# Side-chain replacements in a nanobody designed against a TetR-family regulator

The starting design was a 113-residue nanobody (VHH) modelled against a largely helical surface of a TetR-family transcriptional regulator from Dehalococcoides mccartyi. All structures and binding effects described here were computed, and none was measured.

Target sequence: MLDSYRKIIEAKMPFEEKLETLFFSQEALTQQYQGELMETSAKHYPVIQEYIDNYWGERRDNLIGKLLAEGKAGGYIRPDLSLEGFFFYYQIVRRGVYAIPNIAERMLSKPQLMPEVISVAIHGLRG

Starting nanobody: QVQLQESGGGLVQAGGSLRLSCAASGNTDILGAMGWYRQAPGKEREFVAAIFRVGPTVYADSVKGRFTISRDNAKNTVYLQMNSLKPEDTAVYYCASPRTGYWGQGTQVTVSS

Here is the predicted structure of the unmutated complex.
């Protein structure tokens, strides 16, 4: 799971595509590893998602820091946004997206929706 | 500009297999995730499968376990391996880039009883 996030963040691809992948592929990534990781983890933990968030927090913060730095360097993210601000915004969006059942399939069934959502994330709601 | 060209469609008997290809040309760096969609006569276009450039695959429930999407980023080509084909899989299959709105022209798949 953490290696999948690292692979996306460190890949040579456009910043907007990284956001699309990080936000909308998470459910499918979880399902891909479900038989191996979630069965083992479920025996020892009350909430798998809570455990993942707590256990990998520092490593995830370092990866999110790399994403933030790339976004600033590319002009997608204002230069004065703190790591903490970006971290909380990222987690709010990620958790919200993850809470929608079958989000990846639903967005892909209406293909124009993915770029709309990413455009809001980058440009805001103001017209 | 980007062009998407599907190939590999045809007539196949139920239980058979086909492999579709989607070759991308032009400014392909912008494409991102790639998907296959299908449309049977008189029906709405429906999602079949998608693959992220770096990351997972996504399948519609109706094809899960029978179809496999893959991609070769060096060749800018996406594949759909279709096994255990059924008459209800008969449709025009389209390759698309959801991020950019580019669509291919489609390739006909016909599965006979």
């Amino acid at each position: 799971m953490l290696d999948s996030y690292r692979k996306i963040i460190e890949a040579k691809m456009p910043f907007e595509e990284k956001l699309e992948t990080l936000f909308f592929s998470q459910e499918a990534l979880t399902q891909q590893y479900q038989g191996e990781l979630m069965e083992t983890s479920a025996k020892h933990y009350p909430v798998i998602q809570e455990y993942i968030d707590n256990y990998w927090g520092e490593r995830r913060d370092n990866l999110i820091g790399k994403l933030l730095a790339e976004g600033k360097a590319g002009g997608y993210i204002r230069p004065d946004l703190s790591l903490e601000g970006f971290f909380f915004y990222y987690q709010i969006v990620r958790r919200g997206v993850y809470a929608i059942p079958n989000i990846a399939e639903r967005m892909l069934s209406k293909p124009q929706l993915m770029p709309e959502v990413i455009s809001v994330a980058i440009h805001g709601l103001r017209g | 500009q980007v062009q998407l060209q599907e190939s590999g469609g045809g007539l196949v008997q139920a239980g058979g297999s086909l492999r579709l290809s989607c070759a991308a040309s032009g400014n392909t760096d912008i494409l991102g995730a790639m998907g296959w969609y299908r449309q049977a006569p008189g029906k709405e276009r429906e999602f079949v499968a998608a693959i992220f450039r770096v990351g997972p695959t996504v399948y519609a429930d109706s094809v899960k376990g029978r179809f496999t999407i893959s991609r070769d980023n060096a060749k800018n080509t996406v594949y759909l391996q279709m096994n255990s084909l059924k008459p209800e899989d008969t449709a025009v299959y389209y390759c698309a880039s959801p991020r950019t709105g580019y669509w291919g022209q489609g390739t006909q798949v016909t599965v006979s009883s």

Residues are numbered sequentially along each chain, without an antibody numbering scheme. In the binder's CDR2, F52 lay against target T21, F24, S25 and M114, R53 formed a salt bridge with target E17, and V54 touched target K7, I8 and M13. In CDR3, R99 paired with target E16 and E20, while P98 rested on target L108 and P111. The binder's framework residues Y37, F47 and W103 also gathered around this leucine and proline.

## 1. V58→N

The replacement V58→N in CDR2 left the ranking about unchanged. Valine had packed against target A104 and L108, whereas asparagine kept L108 and hydrogen-bonded to the backbone of target F24 and Q26. The polar gains may simply have offset the lost nonpolar contact. The starting sequence remained the working design.

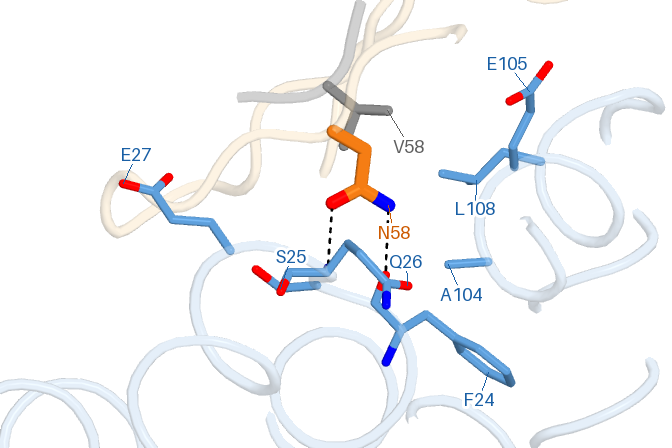
V58→N near target F24, Q26, A104 and L108, with the old side chain in gray, the new one in orange and target residues in blue. The close-ups each come from a single predicted structure, whose polar contacts are dashed; the text counts only contacts that most of the models share.

## 2. D29→V, P56→S and R99→Y

Together, D29→V, P56→S and R99→Y came out far behind in the prediction and were dropped. The variant could not be placed reliably on the target. Binder D29 had made no consistent contact, P56 had touched target S25, and R99 had formed salt bridges with target E16 and E20. Losing that positive charge was a plausible cause, although this step did not isolate it.

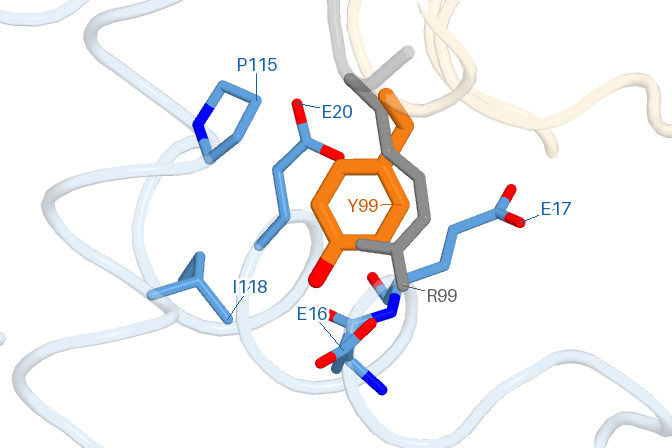
R99→Y beside target E16, E17 and E20.

## 3. R53→K

With R53→K, the design ranked about level, and arginine was retained. Lysine preserved the salt bridge to target E17 but gave up the contact with target M13. This suggested that a positive charge mattered more here than the particular shape of arginine.

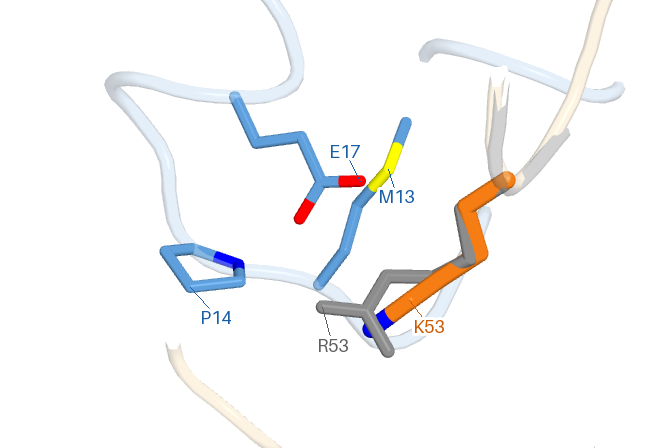
R53→K with target M13, P14 and E17.

## 4. P98→W

P98→W in CDR3 was predicted to boost binding and entered the working design. Proline had reached only target L108 and P111. Tryptophan kept both and extended to target E20, F24 and M114. Its broad indole ring probably covered more of the mostly hydrophobic surface where these distant parts of the target sequence met.

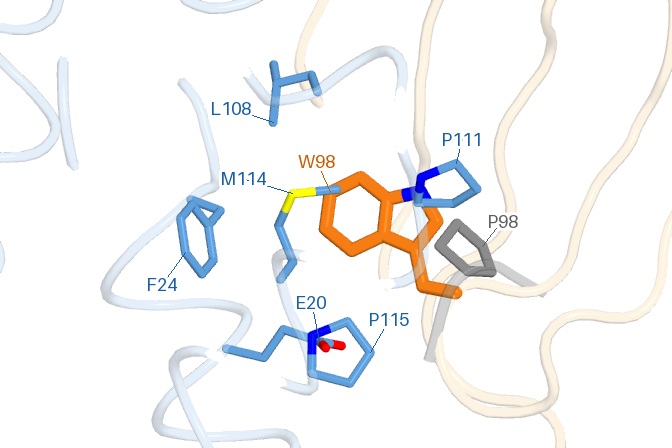
P98→W among target E20, F24, L108, P111 and M114.

## 5. R53→L

R53→L ranked far worse than the working design and was discarded. Arginine had lain along target M13 and paired with target E17, but with leucine no dependable binding arrangement emerged. Since lysine had been tolerated, the likely problem was the missing charge opposite the glutamate.

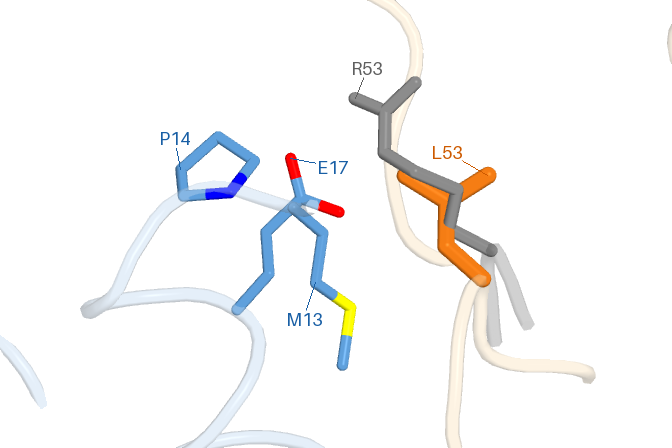
R53→L, laid onto the earlier design's pose, near target M13, P14 and E17.

## 6. F52→R, R53→E and W98→I

The combination of F52→R, R53→E and W98→I was far inferior by the score and was not kept. Its position on the target was uncertain. It removed the aromatic rings that had met target E20 and F24, and it put a negative charge where arginine had paired with target E17. Any of these changes could have contributed.

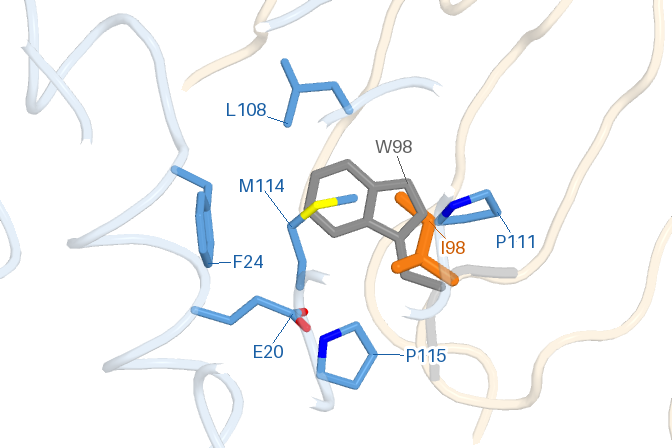
W98→I, superimposed on the earlier design's pose, with target F24, L108, P111 and M114.

## 7. P56→Y

P56→Y in CDR2 came out ahead in the prediction and joined W98 in the working design. Proline had by then been touching target I8 and T21. Tyrosine retained these, added target S4, K7, S25 and E27, and hydrogen-bonded to the backbone of S4. A long ring with a polar tip appeared to suit this mixed surface, outweighing losses elsewhere, such as that between binder F47 and target S109.

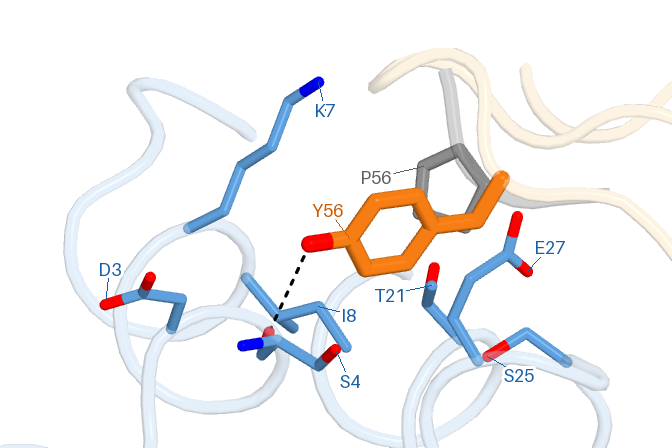
P56→Y against target S4, K7, I8, T21, S25 and E27.

## 8. V58→N

Tried again alongside W98 and Y56, V58→N ranked worse, so valine stayed. Valine had only grazed target F24, Q26 and L108, and asparagine again bonded to the backbone of F24 and Q26. However, binder T57 lost its backbone hydrogen bonds to target Q26 and E27, and binder Y56 lost contact with target T21. The new bonds seemed to come at the expense of neighboring residues.

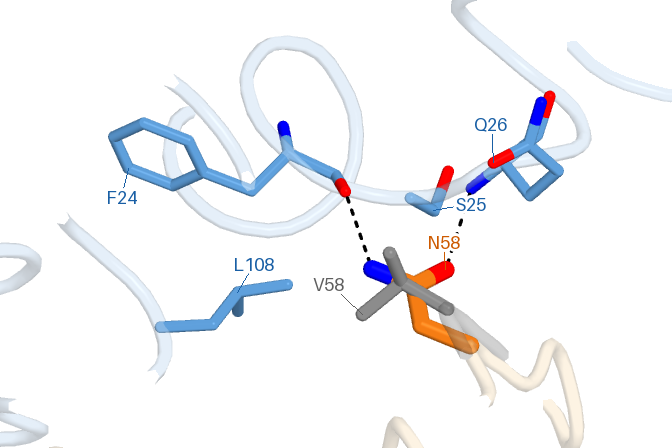
V58→N beside target F24, S25, Q26 and L108.

## 9. Y56→G, V58→F and W98→L

This step combined Y56→G, V58→F and W98→L, which were predicted to diminish binding sharply and were set aside. Glycine made only faint contact where tyrosine had packed broadly. Leucine kept target M114 and gained a backbone hydrogen bond with target Q112, but lost the rest of the tryptophan's footprint. Phenylalanine spread across target Q26, L29, A104, E105 and L108. The loss of the large rings probably hurt, though the individual effects could not be separated.

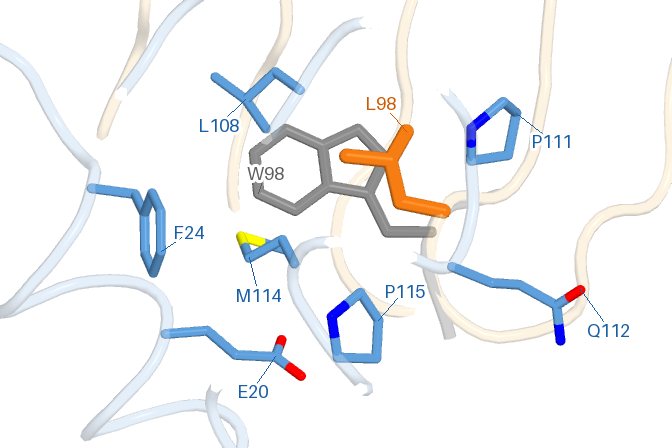
W98→L with target F24, L108, P111, Q112 and M114.

## 10. F52→Y

F52→Y fell far behind in the prediction, and phenylalanine was kept. The original ring had sat against target E20, T21, F24 and S25, while the tyrosine variant had no well-defined placement. An added hydroxyl may have been difficult to fit or bury at this central site.

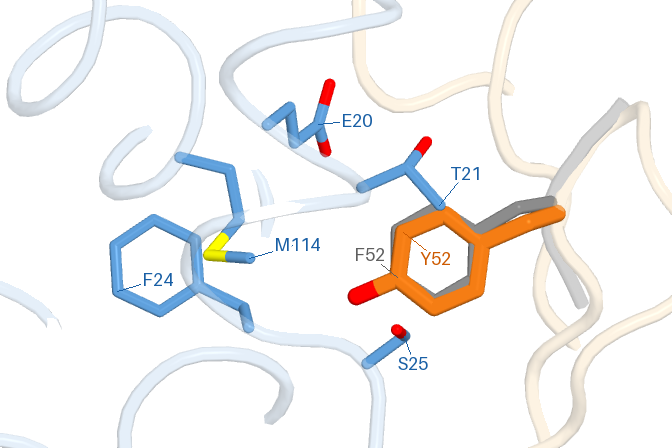
F52→Y near target E20, T21, F24, S25 and M114.

## 11. F52→K

The variant carrying F52→K ranked far worse and was rejected. No trustworthy model of the complex resulted. Although target E20 offered a nearby negative charge, a flexible, charged lysine presumably could not reproduce the packing of a flat ring against target T21 and F24.

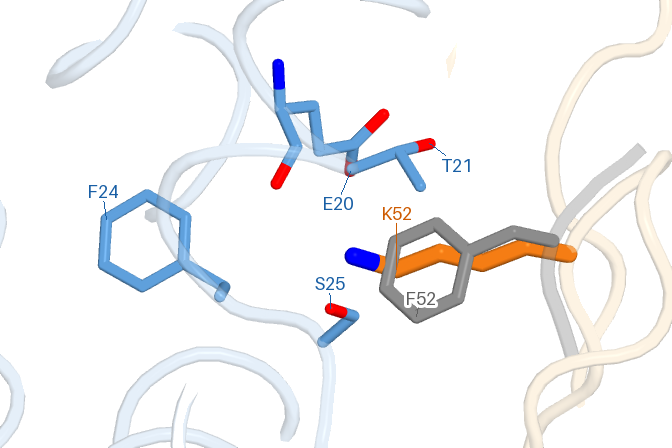
F52→K alongside target E20, T21, F24 and S25.

## 12. G32→T

By the score, G32→T in CDR1 was far inferior, so glycine remained. Threonine pressed against target E17, which glycine had only brushed, and binder F47 and A60 gained contact with target E105. Meanwhile, binder W98 lost target F24. The added bulk may have nudged the nanobody out of its preferred position.

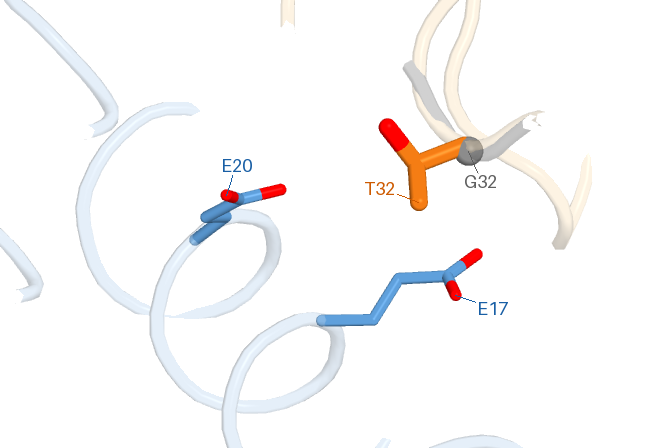
G32→T next to target E17 and E20.

## 13. F52→Y, Y56→H and A96→F

Introducing F52→Y, Y56→H and A96→F put the variant far behind in the prediction, leaving the working design unchanged. Binder Y52 hydrogen-bonded to target E20 but lacked the former packing against F24 and S25. Histidine bonded to target S25 and E27 but no longer reached S4 or K7, and binder F96 made fuller contact with target P111. F52→Y had fared badly alone and could have accounted for the result, so the effects of the other replacements remained unclear.

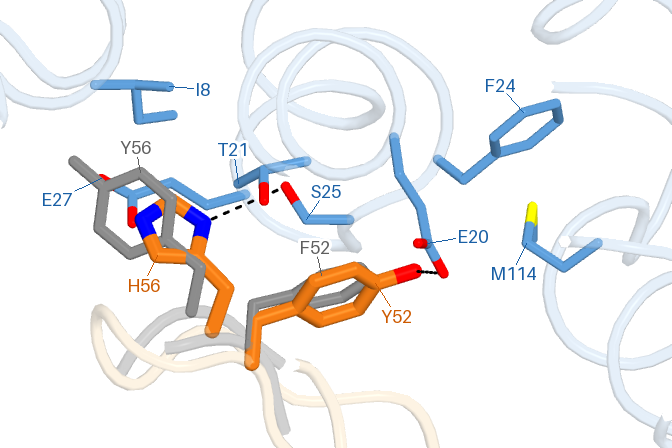
Y56→H and F52→Y with target I8, E20, T21, F24, S25 and E27.

## 14. T57→G

T57→G in CDR2 was predicted to diminish binding greatly and was not adopted. Glycine preserved the backbone hydrogen bonds to target Q26 and E27, so its own contacts did not explain the result. Elsewhere, binder Y56 lost its hydrogen bond to target S4 and its contact with S25, and binder W98 lost target E20. Threonine may have served to hold the loop in shape.

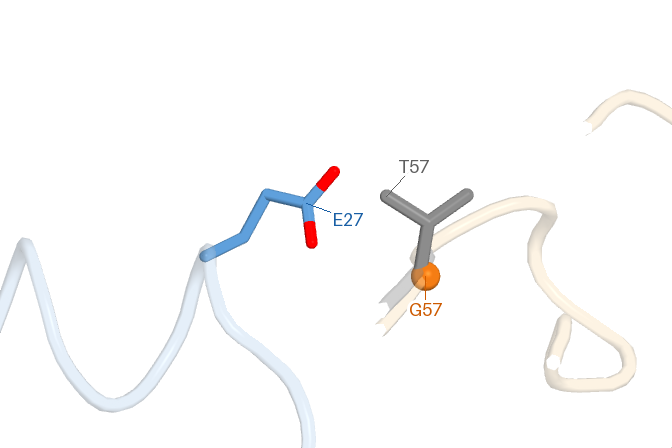
T57→G beside target E27.

## 15. I30→S, V54→I and V58→N

With I30→S, V54→I and V58→N, the variant ranked better and became the working design. Serine hydrogen-bonded to target E17, where binder I30 had lacked a stable partner. Binder I54 packed against target K7, I8 and M13, whereas valine had touched M13 and bonded through its backbone to K7. Asparagine again engaged the backbone of target F24 and Q26, and binder T57 again lost its bond to Q26. The backbone of binder A33 also gained a hydrogen bond to target E20. Because V58→N alone had been neutral or unfavorable, the gain could be credited only to the combination.

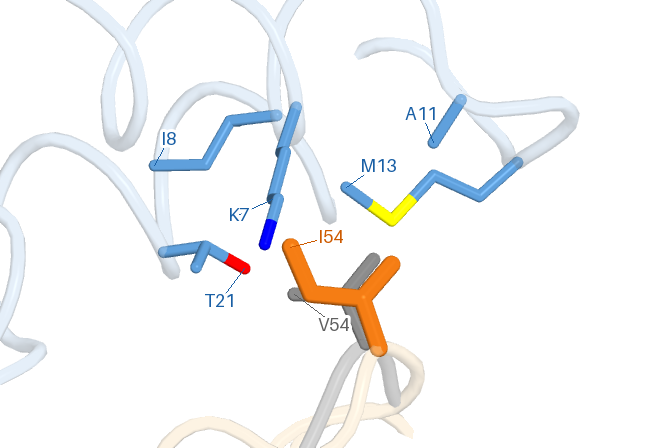
V54→I among target K7, I8, A11 and M13.

## 16. R53→E, N58→F and R99→Y

The set R53→E, N58→F and R99→Y proved far inferior by the score and was discarded. The prediction settled on no reliable pose. The arginines facing target E16, E17 and E20 were gone, one of them exchanged for a potentially repulsive glutamate, and so was the amide that had bonded to the target backbone. Charge mismatch was a likely contributor, consistent with the earlier results at binder position 53.

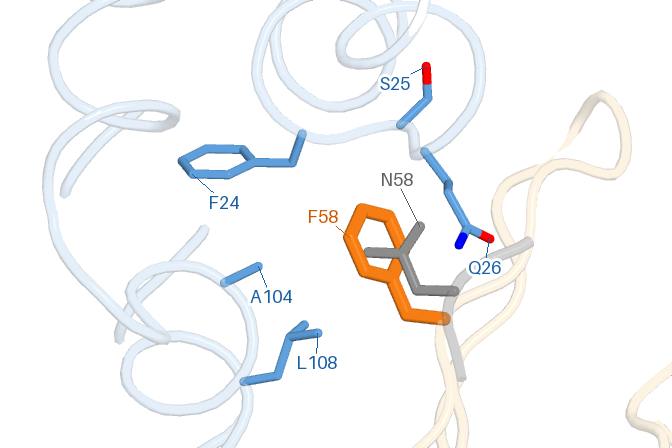
N58→F near target F24, S25, Q26, A104 and L108.

## 17. N58→F

On its own, N58→F ranked far worse, and asparagine was retained. Phenylalanine lay against target Q26, L29, A104, E105 and L108 but could not hydrogen-bond to the backbone of F24 and Q26. Binder W98 also lost target E20 and F24, and binder A33 lost its bond to E20. Since the small, nonpolar valine had been tolerated here, the ring's bulk probably disturbed the surrounding interface.

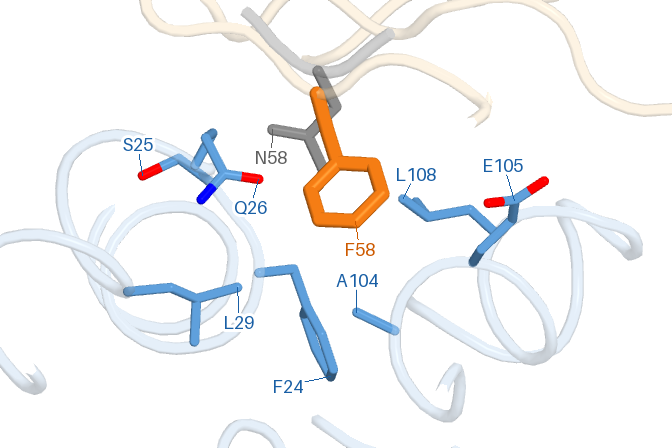
N58→F with target F24, Q26, L29, A104, E105 and L108.

## The final design and what the target favored

The best design overall came from step 15. It carried I30→S, V54→I, P56→Y, V58→N and P98→W, ranked far better than the start and had a confidently predicted interface.

Final nanobody: QVQLQESGGGLVQAGGSLRLSCAASGNTDSLGAMGWYRQAPGKEREFVAAIFRIGYTNYADSVKGRFTISRDNAKNTVYLQMNSLKPEDTAVYYCASWRTGYWGQGTQVTVSS

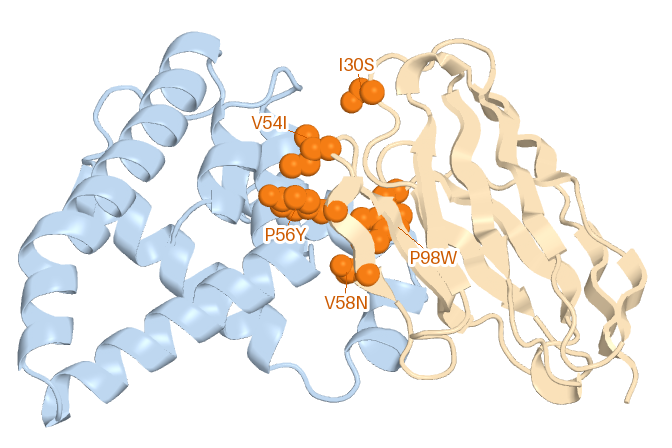
The whole final complex, with the target in pale blue, the binder in pale orange and the side chains that differ from the start as orange spheres.

The predictions favored an aromatic core on the binder. Phenylalanine at 52 covered target T21 and F24, tryptophan at 98 spanned target F24, L108, P111 and M114, and tyrosine at 56 stretched from target S4 to E27. Framework residues Y37, F47 and W103 supported this core around target L108 and P111, although they were never varied.

Opposite the acidic patch of target E16, E17 and E20, the predictions favored arginine or lysine at binder position 53. Keeping binder R99 also appeared prudent, though it was never replaced alone. Serine at 30, isoleucine at 54 and asparagine at 58 were favored as a group, supplying hydrogen bonds and nonpolar packing around the core.

The binder changes to avoid, according to the predictions, were loss of the positive charge at 53, tyrosine or a charged residue at 52, a bulky ring at 58, added bulk at G32 and glycine in place of T57. Combinations that shrank Y56 or W98 also ranked poorly. New contacts were generally not favored when they came at the cost of those already made by the aromatic core.